The surface we set out to cover on the transcriptional regulator MraZ, from Chloroflexota, consisted of a helix near the end of the chain and the strands lying beside it.

The target sequence was: MYFFGTFEHSIDERGRLAIPARYRTAFVDGGVIRPGPEGGLELYTNAGFDSQFSTRLTEATGNDSPEARRLRRGFMSVAYPVELDKQGRILIDRPLRESAMLTGKILIIGCGDYLELWHPDRWAEELARIADLQVQTGQE

The binder was a nanobody, which started as: QVQLVETGGGLVQPGGSLRLSCTASGFTSDYNAMTWYRQAPGKQRELVAVIATDSGYTNYTDSVRGRFTISRDNTKNMVYLQMNSLKPEDTAVYYCNVLLSGSWGQGTQVTVSS

The two are predicted to dock like this:
């Protein structure tokens, strides 16, 4: 399943966020959430997370080298399981939602293999970076 | 494909104002932002402002923040750039764009000079 589009949802005071209805079946067995490098959160299906973990560590895995263990720790220690409730919502723990400034209105962004969760102001900043990249690559 | 037509450019004195308009035809909901860029003579095209099509949130390059305002009229597929407190450094051809559409219009010239 590919995730695409932009959805405006609200996160409540307890940290609950509805997943877009078209994508809820992908999360019936739960998912994994972690902070992304640009200031949003990344939300994976369980299978998508396993794939991302394998991809990010493919070049770094020797056997049990210290470098491989450091990469595993850096990737895994900030990733947490989530489950849908009966209303199709996930609970995002306070440290995670504070790290991405998630309160009130938020944007859920399809990124192909996973979803991202963004504060709207931070998403507008990311759109500006995408637009800058467009002119840098298209000026030739 | 998306077709873009920019209007509203012209000659204006420093400190003056202009409002640029862009009509985007062939636009679909698959695109996530509309943008204004500018290109001064001898310089690379640069981003000026962006508006997200679904959320309406905006961002700007630092040199125009607080002076320019991007806005959108969803019922008319139009995007605007209100330019206030214009400076000679704002002189450029201004282009609107639907982000990652691959389509560009001819642009509209803005000249800020006495």
């Amino acid at each position: 399943m590919y995730f695409f589009g932009t959805f405006e949802h609200s996160i409540d005071e307890r940290g609950r966020l509805a997943i877009p209805a078209r994508y809820r079946t992908a999360f019936v067995d739960g998912g994994v959430i972690r902070p992304g490098p640009e200031g949003g959160l990344e939300l994976y299906t369980n299978a998508g997370f396993d794939s991302q973990f394998s991809t990010r560590l493919t070049e770094a895995t020797g056997n049990d080298s210290p470098e491989a263990r450091r990469l595993r720790r850096g990737f895994m220690s900030v990733a947490y399981p989530v489950e849908l409730d009966k209303q199709g919502r996930i609970l995002i723990d306070r440290p995670l939602r504070e790290s991405a400034m998630l309160t009130g209105k938020i944007l859920i962004i399809g990124c192909g293999d996973y979803l991202e969760l963004w504060h709207p102001d931070r998403w507008a900043e990311e759109l500006a970076r995408i637009a800058d990249l467009q002119v840098q690559t298209g000026q030739e | 494909q998306v077709q873009l037509v920019e209007t509203g450019g012209g000659l204006v004195q420093p400190g003056g104002s202009l409002r640029l308009s862009c009509t985007a035809s062939g636009f679909t909901s698959d695109y996530n932002a509309m943008t204004w860029y500018r290109q001064a003579p001898g310089k690379q095209r640069e981003l000026v402002a962006v508006i997200a099509t679904d959320s309406g949130y905006t961002n700007y390059t630092d040199s125009v923040r607080g002076r320019f305002t991007i806005s959108r009229d969803n019922t008319k597929n139009m995007v605007y750039l209100q330019m206030n407190s214009l400076k000679p450094e704002d002189t450029a051809v201004y282009y609107c764009n639907v982000l990652l559409s691959g389509s560009w219009g001819q642009g509209t010239q803005v000249t800020v000079s006495s």

Residues were numbered sequentially along each chain, without an antibody numbering scheme. Every structure and outcome came from a model's prediction of the interface, and none from a laboratory measurement. A script made each mutant from the best design so far, the incumbent. At the outset that was the starting nanobody, which the model could not place on MraZ with any confidence.

The first mutant changed Thr58 to Ala in CDR2, and it came out ahead in the prediction. The nanobody now had a defined position, with Ala58 just grazing Ala124 on the target helix. So faint a contact hardly explained the gain, although the smaller side chain may have let the loop settle. Ala58 was carried forward.

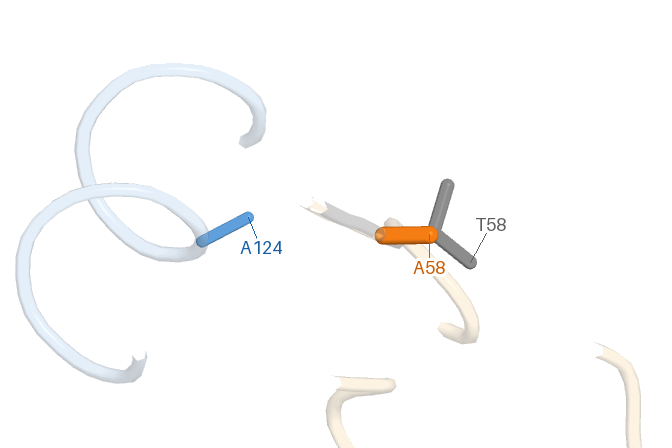
Thr58 to Ala near target Ala124, with the old side chain in gray, the new one in orange and target residues in blue. Dashes in these pictures mark polar contacts in a single prediction; the text follows the consensus of the predictions, so the two can differ.

Leu99 to Gln, in CDR3, was predicted to impair binding severely. The leucine had rested against Ile130 and Ala131 of the target helix, and with glutamine the model lost any reliable placement. A polar amide was probably a poor partner for that hydrophobic patch, and Leu99 stayed.

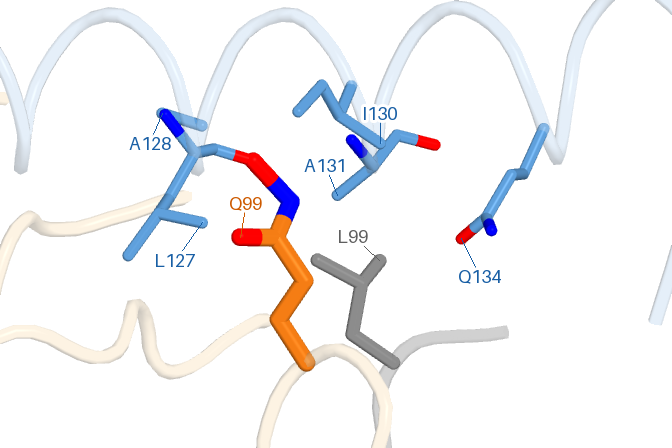
Leu99 to Gln, with target residues including Ile130, Ala131 and Gln134.

Next came Asn32 to Arg in CDR1, with Ala52 to Asp and Asp54 to Phe in CDR2, and this mutant scored far above the incumbent. Asn32 had only brushed the target's Trp123 and Leu127, whereas arginine lay against Trp123 and hydrogen-bonded to target Thr6. Asp52 pressed on Leu127, which alanine had scarcely reached. Phe54 turned a glancing contact with Thr6 into packing across the target's strand residues Thr6, Phe7, Glu8 and Leu107. The larger side chains seemed to close gaps, though none could be credited alone. All three entered the incumbent.

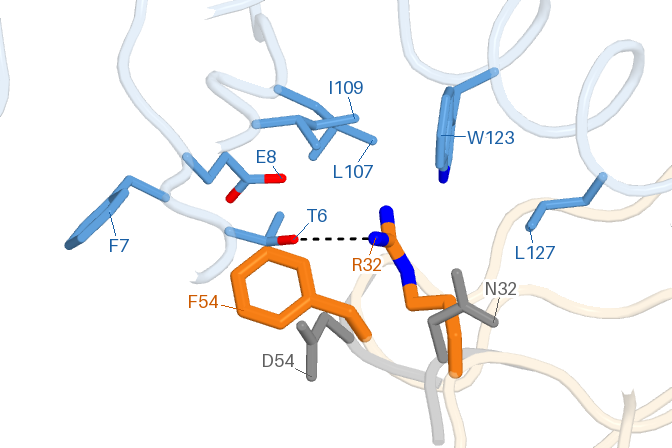
Asn32 to Arg and Asp54 to Phe, with target residues including Thr6, Phe7, Glu8, Leu107 and Trp123.

Arg32 to Pro, Tyr57 to Leu and Leu100 to Asp, one substitution in each CDR, together were predicted to bind far more weakly. No convincing complex remained. In the incumbent, Arg32 had held target Thr6 and Trp123, Tyr57 had covered target Pro120 and Asp121, and the backbone of Leu100 had hydrogen-bonded to target Gln134. Proline lacked arginine's reach and might have distorted the loop, but the blame could not be divided.

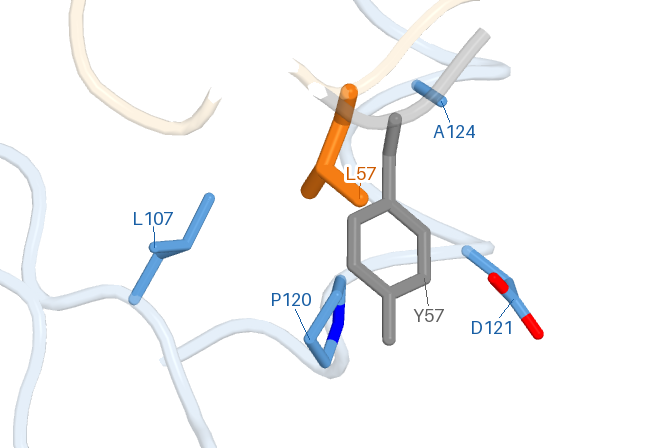
Tyr57 to Leu beside target Leu107, Pro120, Asp121 and Ala124.

Thr35 to Ile in CDR1, paired with Ser55 to Asn in CDR2, was predicted to improve binding. Isoleucine packed against target Ala131, which threonine had only skimmed. Asn55 gave up serine's packing on target Leu107 for light touches there and on Glu8 and Pro120, while the binder's framework Leu47 lost contact with target Ala131 and Asp132. A better hydrophobic fit at position 35 was a plausible explanation, though it was not tested alone. This pair was kept.

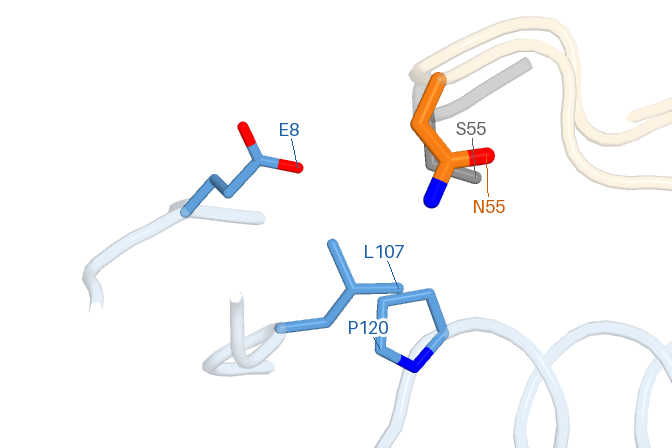
Ser55 to Asn near target Glu8, Leu107 and Pro120.

Tyr57 to Arg with Ser101 to Gly scored about level with the new incumbent. Arg57 still lay on target Pro120 and formed a salt bridge to Asp121, while Gly101, in CDR3, dropped serine's faint contact with target Gln134. That glutamine also exchanged its hydrogen bond to binder Asn97 for one to the backbone of binder Val98. The rearrangement brought no net predicted gain, so neither substitution was retained.

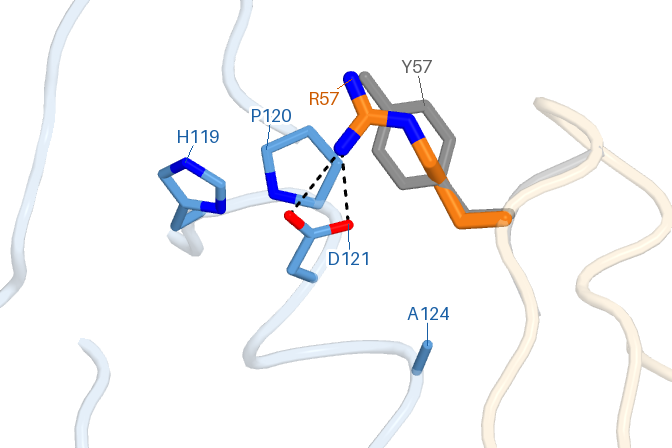
Tyr57 to Arg alongside target His119, Pro120, Asp121 and Ala124.

Arg32 to Asn, a return to the starting residue, came out behind in the prediction. The hydrogen bond to target Thr6 and the packing on Thr6 and Trp123 gave way to a slight touch on Leu127. Here the arginine's contribution stood isolated, and the likely lesson was length: asparagine could donate a hydrogen bond too, but apparently not from that distance.

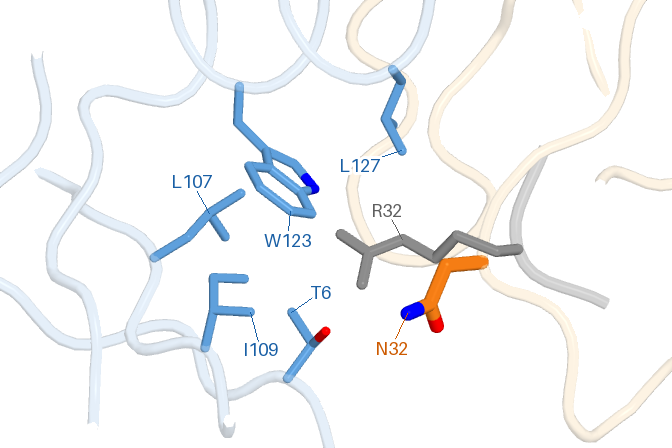
Arg32 to Asn, with target residues including Thr6, Trp123 and Leu127.

A mutant combining Asn59 to Val in CDR2 and Leu100 to Asp in CDR3 was predicted to bind more weakly. Val59 met the same target residues as before, Ala124, Glu125 and Ala128, and Asp100 preserved the backbone hydrogen bond to target Gln134. Elsewhere, binder Arg32 gained contact with target Leu127, and framework Trp104 lost target Val135. That loss, or extra negative charge near an acidic helix, might have mattered, but the contacts at the substituted positions gave no explanation.

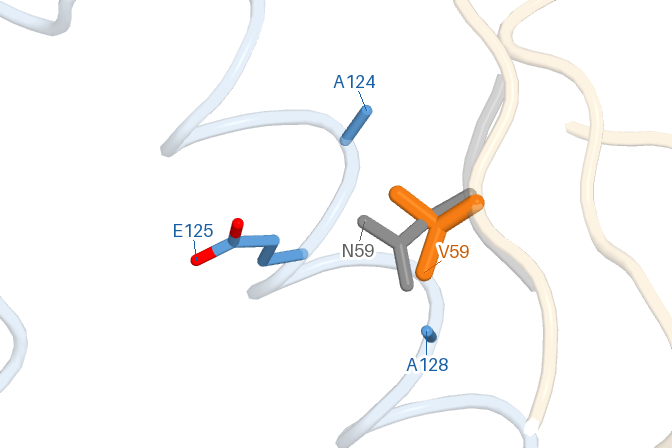
Asn59 to Val beside target Ala124, Glu125 and Ala128.

Tyr57 to Ile left predicted binding essentially unchanged. Isoleucine kept the contact with target Pro120 and let go of Asp121, while binder Leu47 regained target Asp132. Covering the proline apparently did not require an aromatic ring. With nothing gained, the incumbent kept its tyrosine.

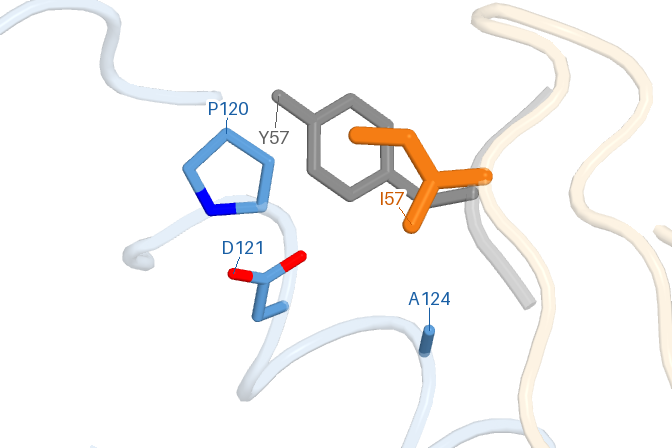
Tyr57 to Ile near target Pro120, Asp121 and Ala124.

Asp52 to Glu, Leu99 to Asp and Ser101 to Asn, made together, scored far below the incumbent. The model could no longer settle on a binding position. Previously, Asp52 had packed against target Leu127, Leu99 against target Ile130 and Ala131, and Ser101 had lightly met target Gln134. A carboxylate facing the hydrophobic patch was the natural suspect, given the earlier glutamine at position 99, though the other substitutions may have contributed.

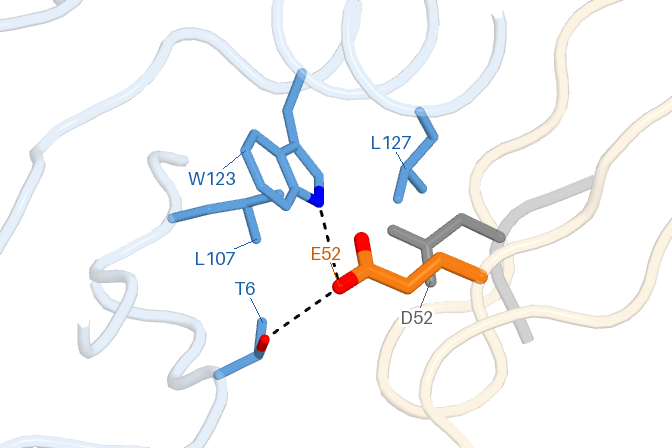
Asp52 to Glu, shown with target Thr6, Leu107, Trp123 and Leu127.

Leu100 to Gly made little difference to the prediction. The hydrogen bond to target Gln134 survived, although the binder's neighboring Leu99 slipped off target Ala131. Because position 100 made its bond through the backbone, the leucine side chain seemed dispensable. The incumbent stood.

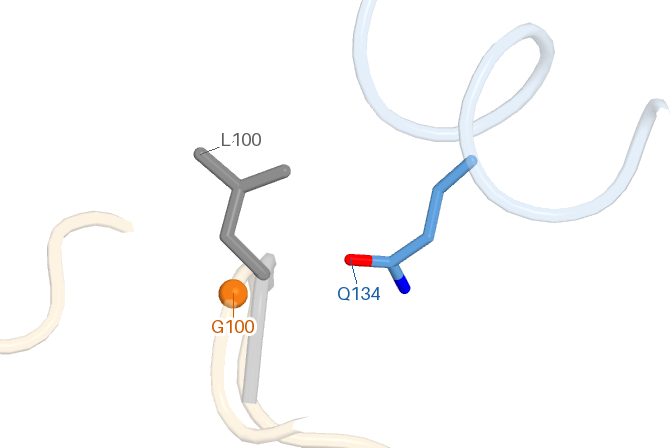
Leu100 to Gly next to target Gln134.

Ile35 to Val, Phe54 to Leu and Tyr57 to Leu were jointly predicted to impair binding. Val35 still reached target Ala131, and Leu57 still covered target Pro120 and Asp121. Leu54, however, only grazed target Thr6, Glu8 and Leu107 and missed Phe7. Binder Arg32 also lost its hydrogen bond to Thr6 and its packing on Trp123, although binder Leu100 added packing on target Gln134. The damage clustered around the strands, which suggested, without proving it, that the broad ring at position 54 mattered most.

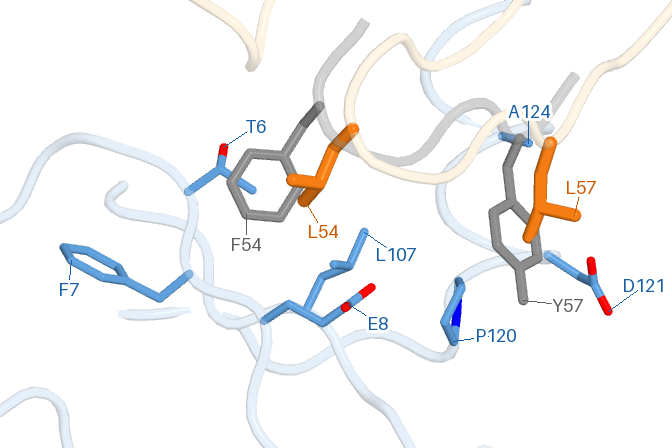
Phe54 to Leu and Tyr57 to Leu, with target residues including Thr6, Phe7, Glu8, Leu107 and Pro120.

Arg32 to Tyr, Ala58 to Leu and, in CDR3, Asn97 to Asp came out far behind in the prediction. This mutant had no dependable docked position. It replaced the arginine that bonded to target Thr6, added bulk where alanine had sat near target Ala124, and put a charge in place of the amide that bonded to target Gln134. Any of these could have been responsible.

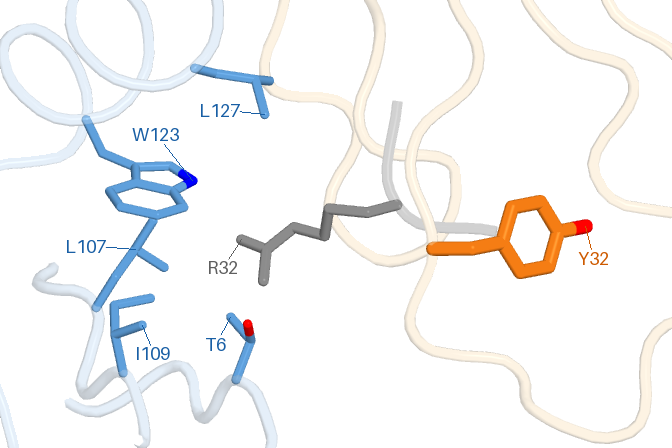
Arg32 to Tyr, shown with target Thr6, Leu107, Ile109, Trp123 and Leu127.

Arg32 to Trp, on its own, scored below the incumbent. Where arginine had engaged target Thr6 and Trp123, tryptophan found no lasting contact, and the return of binder Leu47 to target Asp132 did not compensate. Size alone therefore seemed insufficient, perhaps because a rigid ring could not follow the path of a flexible chain.

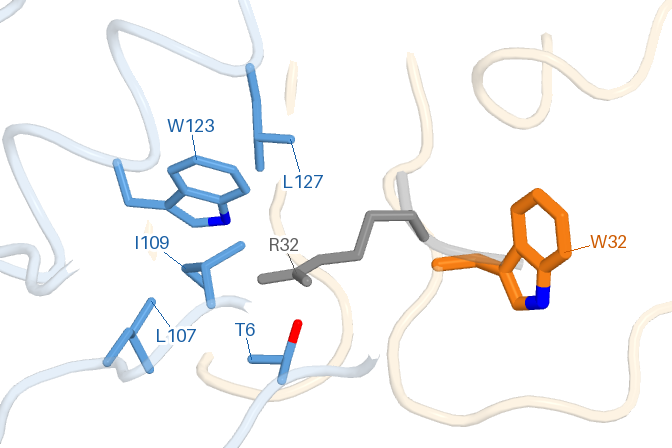
Arg32 to Trp, with target residues including Thr6, Trp123 and Leu127.

With Arg32 to Ile and Asn97 to Ala, the nanobody was predicted to bind more weakly. Ile32 leaned on target Leu127 in place of Thr6 and Trp123, and Ala97 made no stable contact where asparagine had bonded to target Gln134. Each substitution removed a hydrogen bond, and the new hydrophobic contact apparently did not repay the combined cost.

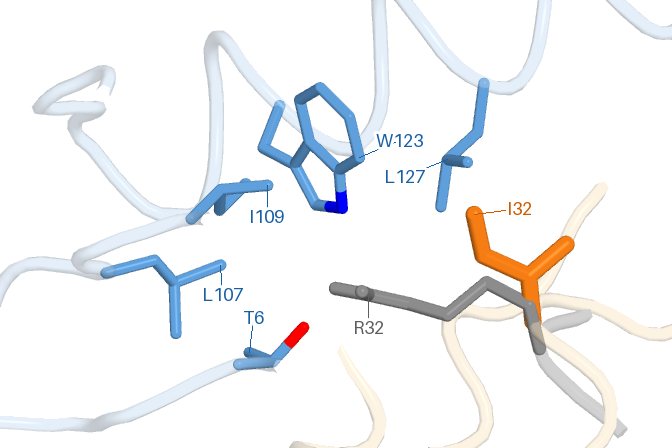
Arg32 to Ile, shown with target Thr6, Leu107, Ile109, Trp123 and Leu127.

Phe54 to Tyr, Asn59 to Arg and Asn97 to Arg together fell behind the incumbent in the prediction. Tyr54 hydrogen-bonded to the backbone of target Glu8 but lost Phe7. Arg59 formed salt bridges to target Asp121 and Glu125 and bonded to the Asp121 backbone, while leaving Ala128. Arg97 packed against target Gln134 without the former hydrogen bond. Elsewhere, binder Val98 gained a backbone bond to Gln134, binder Leu100 reached target Ile130, and binder Val50 lost target Leu127. The contacts did not clearly explain this outcome, but they showed that added polar interactions were no guarantee of progress.

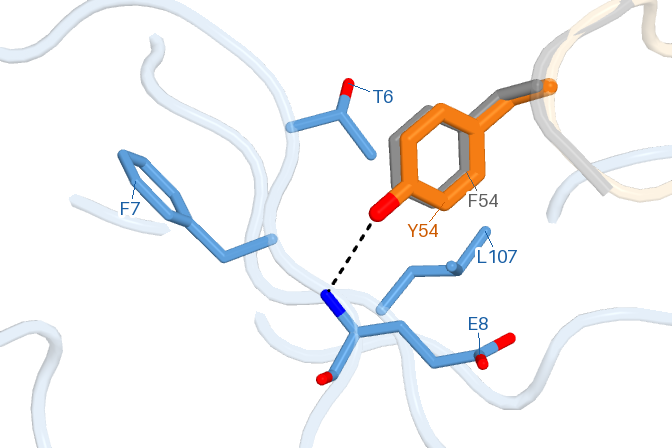
Phe54 to Tyr beside target Thr6, Phe7, Glu8 and Leu107.

Val50 to Leu in CDR2, with Ser101 to Asn, came out roughly even in the prediction. Leucine covered target Leu127 and Ala128 as valine had, and Asn101 lost the slight contact with target Gln134. Binder Arg32 picked up Leu127, and Gln134 again switched its hydrogen bond from binder Asn97 to the Val98 backbone. Position 50 seemed to accept a slightly larger aliphatic group, but the mutant was not adopted.

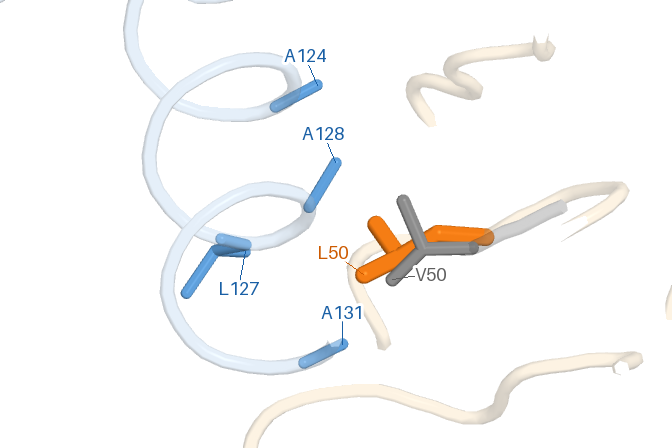
Val50 to Leu near target Ala124, Leu127, Ala128 and Ala131.

Asp52 to Gly, Ala58 to Ile and Leu99 to Met were predicted to impair binding greatly. The model offered no trustworthy arrangement of the two proteins. Glycine removed the side chain that had met target Leu127, isoleucine may have crowded target Ala124, and methionine altered the shape facing target Ile130 and Ala131. Their separate effects remained unknown, and the incumbent held.

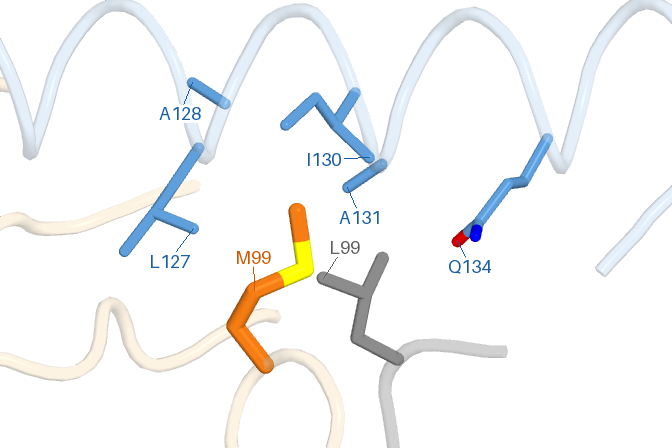
Leu99 to Met, with target residues including Ile130, Ala131 and Gln134.

The best design overall therefore carried Arg32, Ile35, Asp52, Phe54, Asn55 and Ala58. It was predicted to bind far more tightly than the starting nanobody, although the model was only moderately confident of its interface.

Its sequence was: QVQLVETGGGLVQPGGSLRLSCTASGFTSDYRAMIWYRQAPGKQRELVAVIDTFNGYANYTDSVRGRFTISRDNTKNMVYLQMNSLKPEDTAVYYCNVLLSGSWGQGTQVTVSS

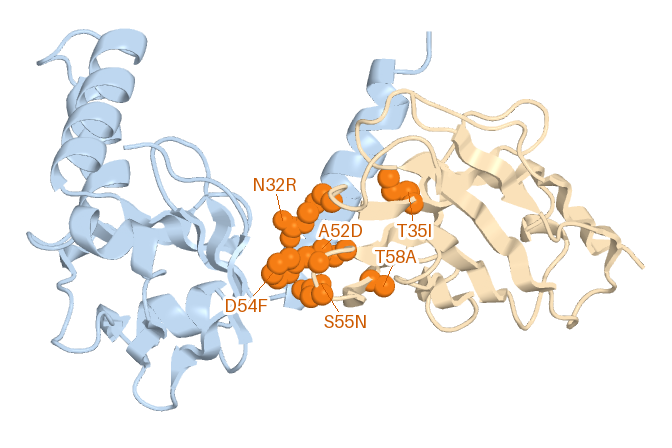
The whole final complex, with the target in pale blue, the binder in pale orange and side chains that differ from the start as orange spheres.

So what did this target want from a binder? Along its helix, the predictions favored hydrophobic cover: binder Leu99 on target Ile130 and Ala131, supported by binder Ala33, Ile35 and Val50 around target Leu127, Ala128 and Ala131. The nanobody's Asp52 and Asn59 packed along the same helix, as did its framework residues Tyr37, Leu47 and Trp104. Target Gln134 took hydrogen bonds from binder Tyr37, Asn97 and the CDR3 backbone. Toward the strands, the predictions favored a long, flexible arginine at binder position 32, spanning target Thr6 and Trp123, and, less certainly, a flat phenylalanine at 54.

Binder positions 50, 57, 100 and 101 tolerated some variation. The clearest things to avoid were a polar residue at 99 and a short or rigid replacement at 32. Bulk at 58 and aspartate at 100 also deserved caution, although they appeared only alongside other substitutions. Mutants that added salt bridges to the helix brought no predicted advantage, and the favored design was the one that fitted the helix closely while also reaching the neighboring strands.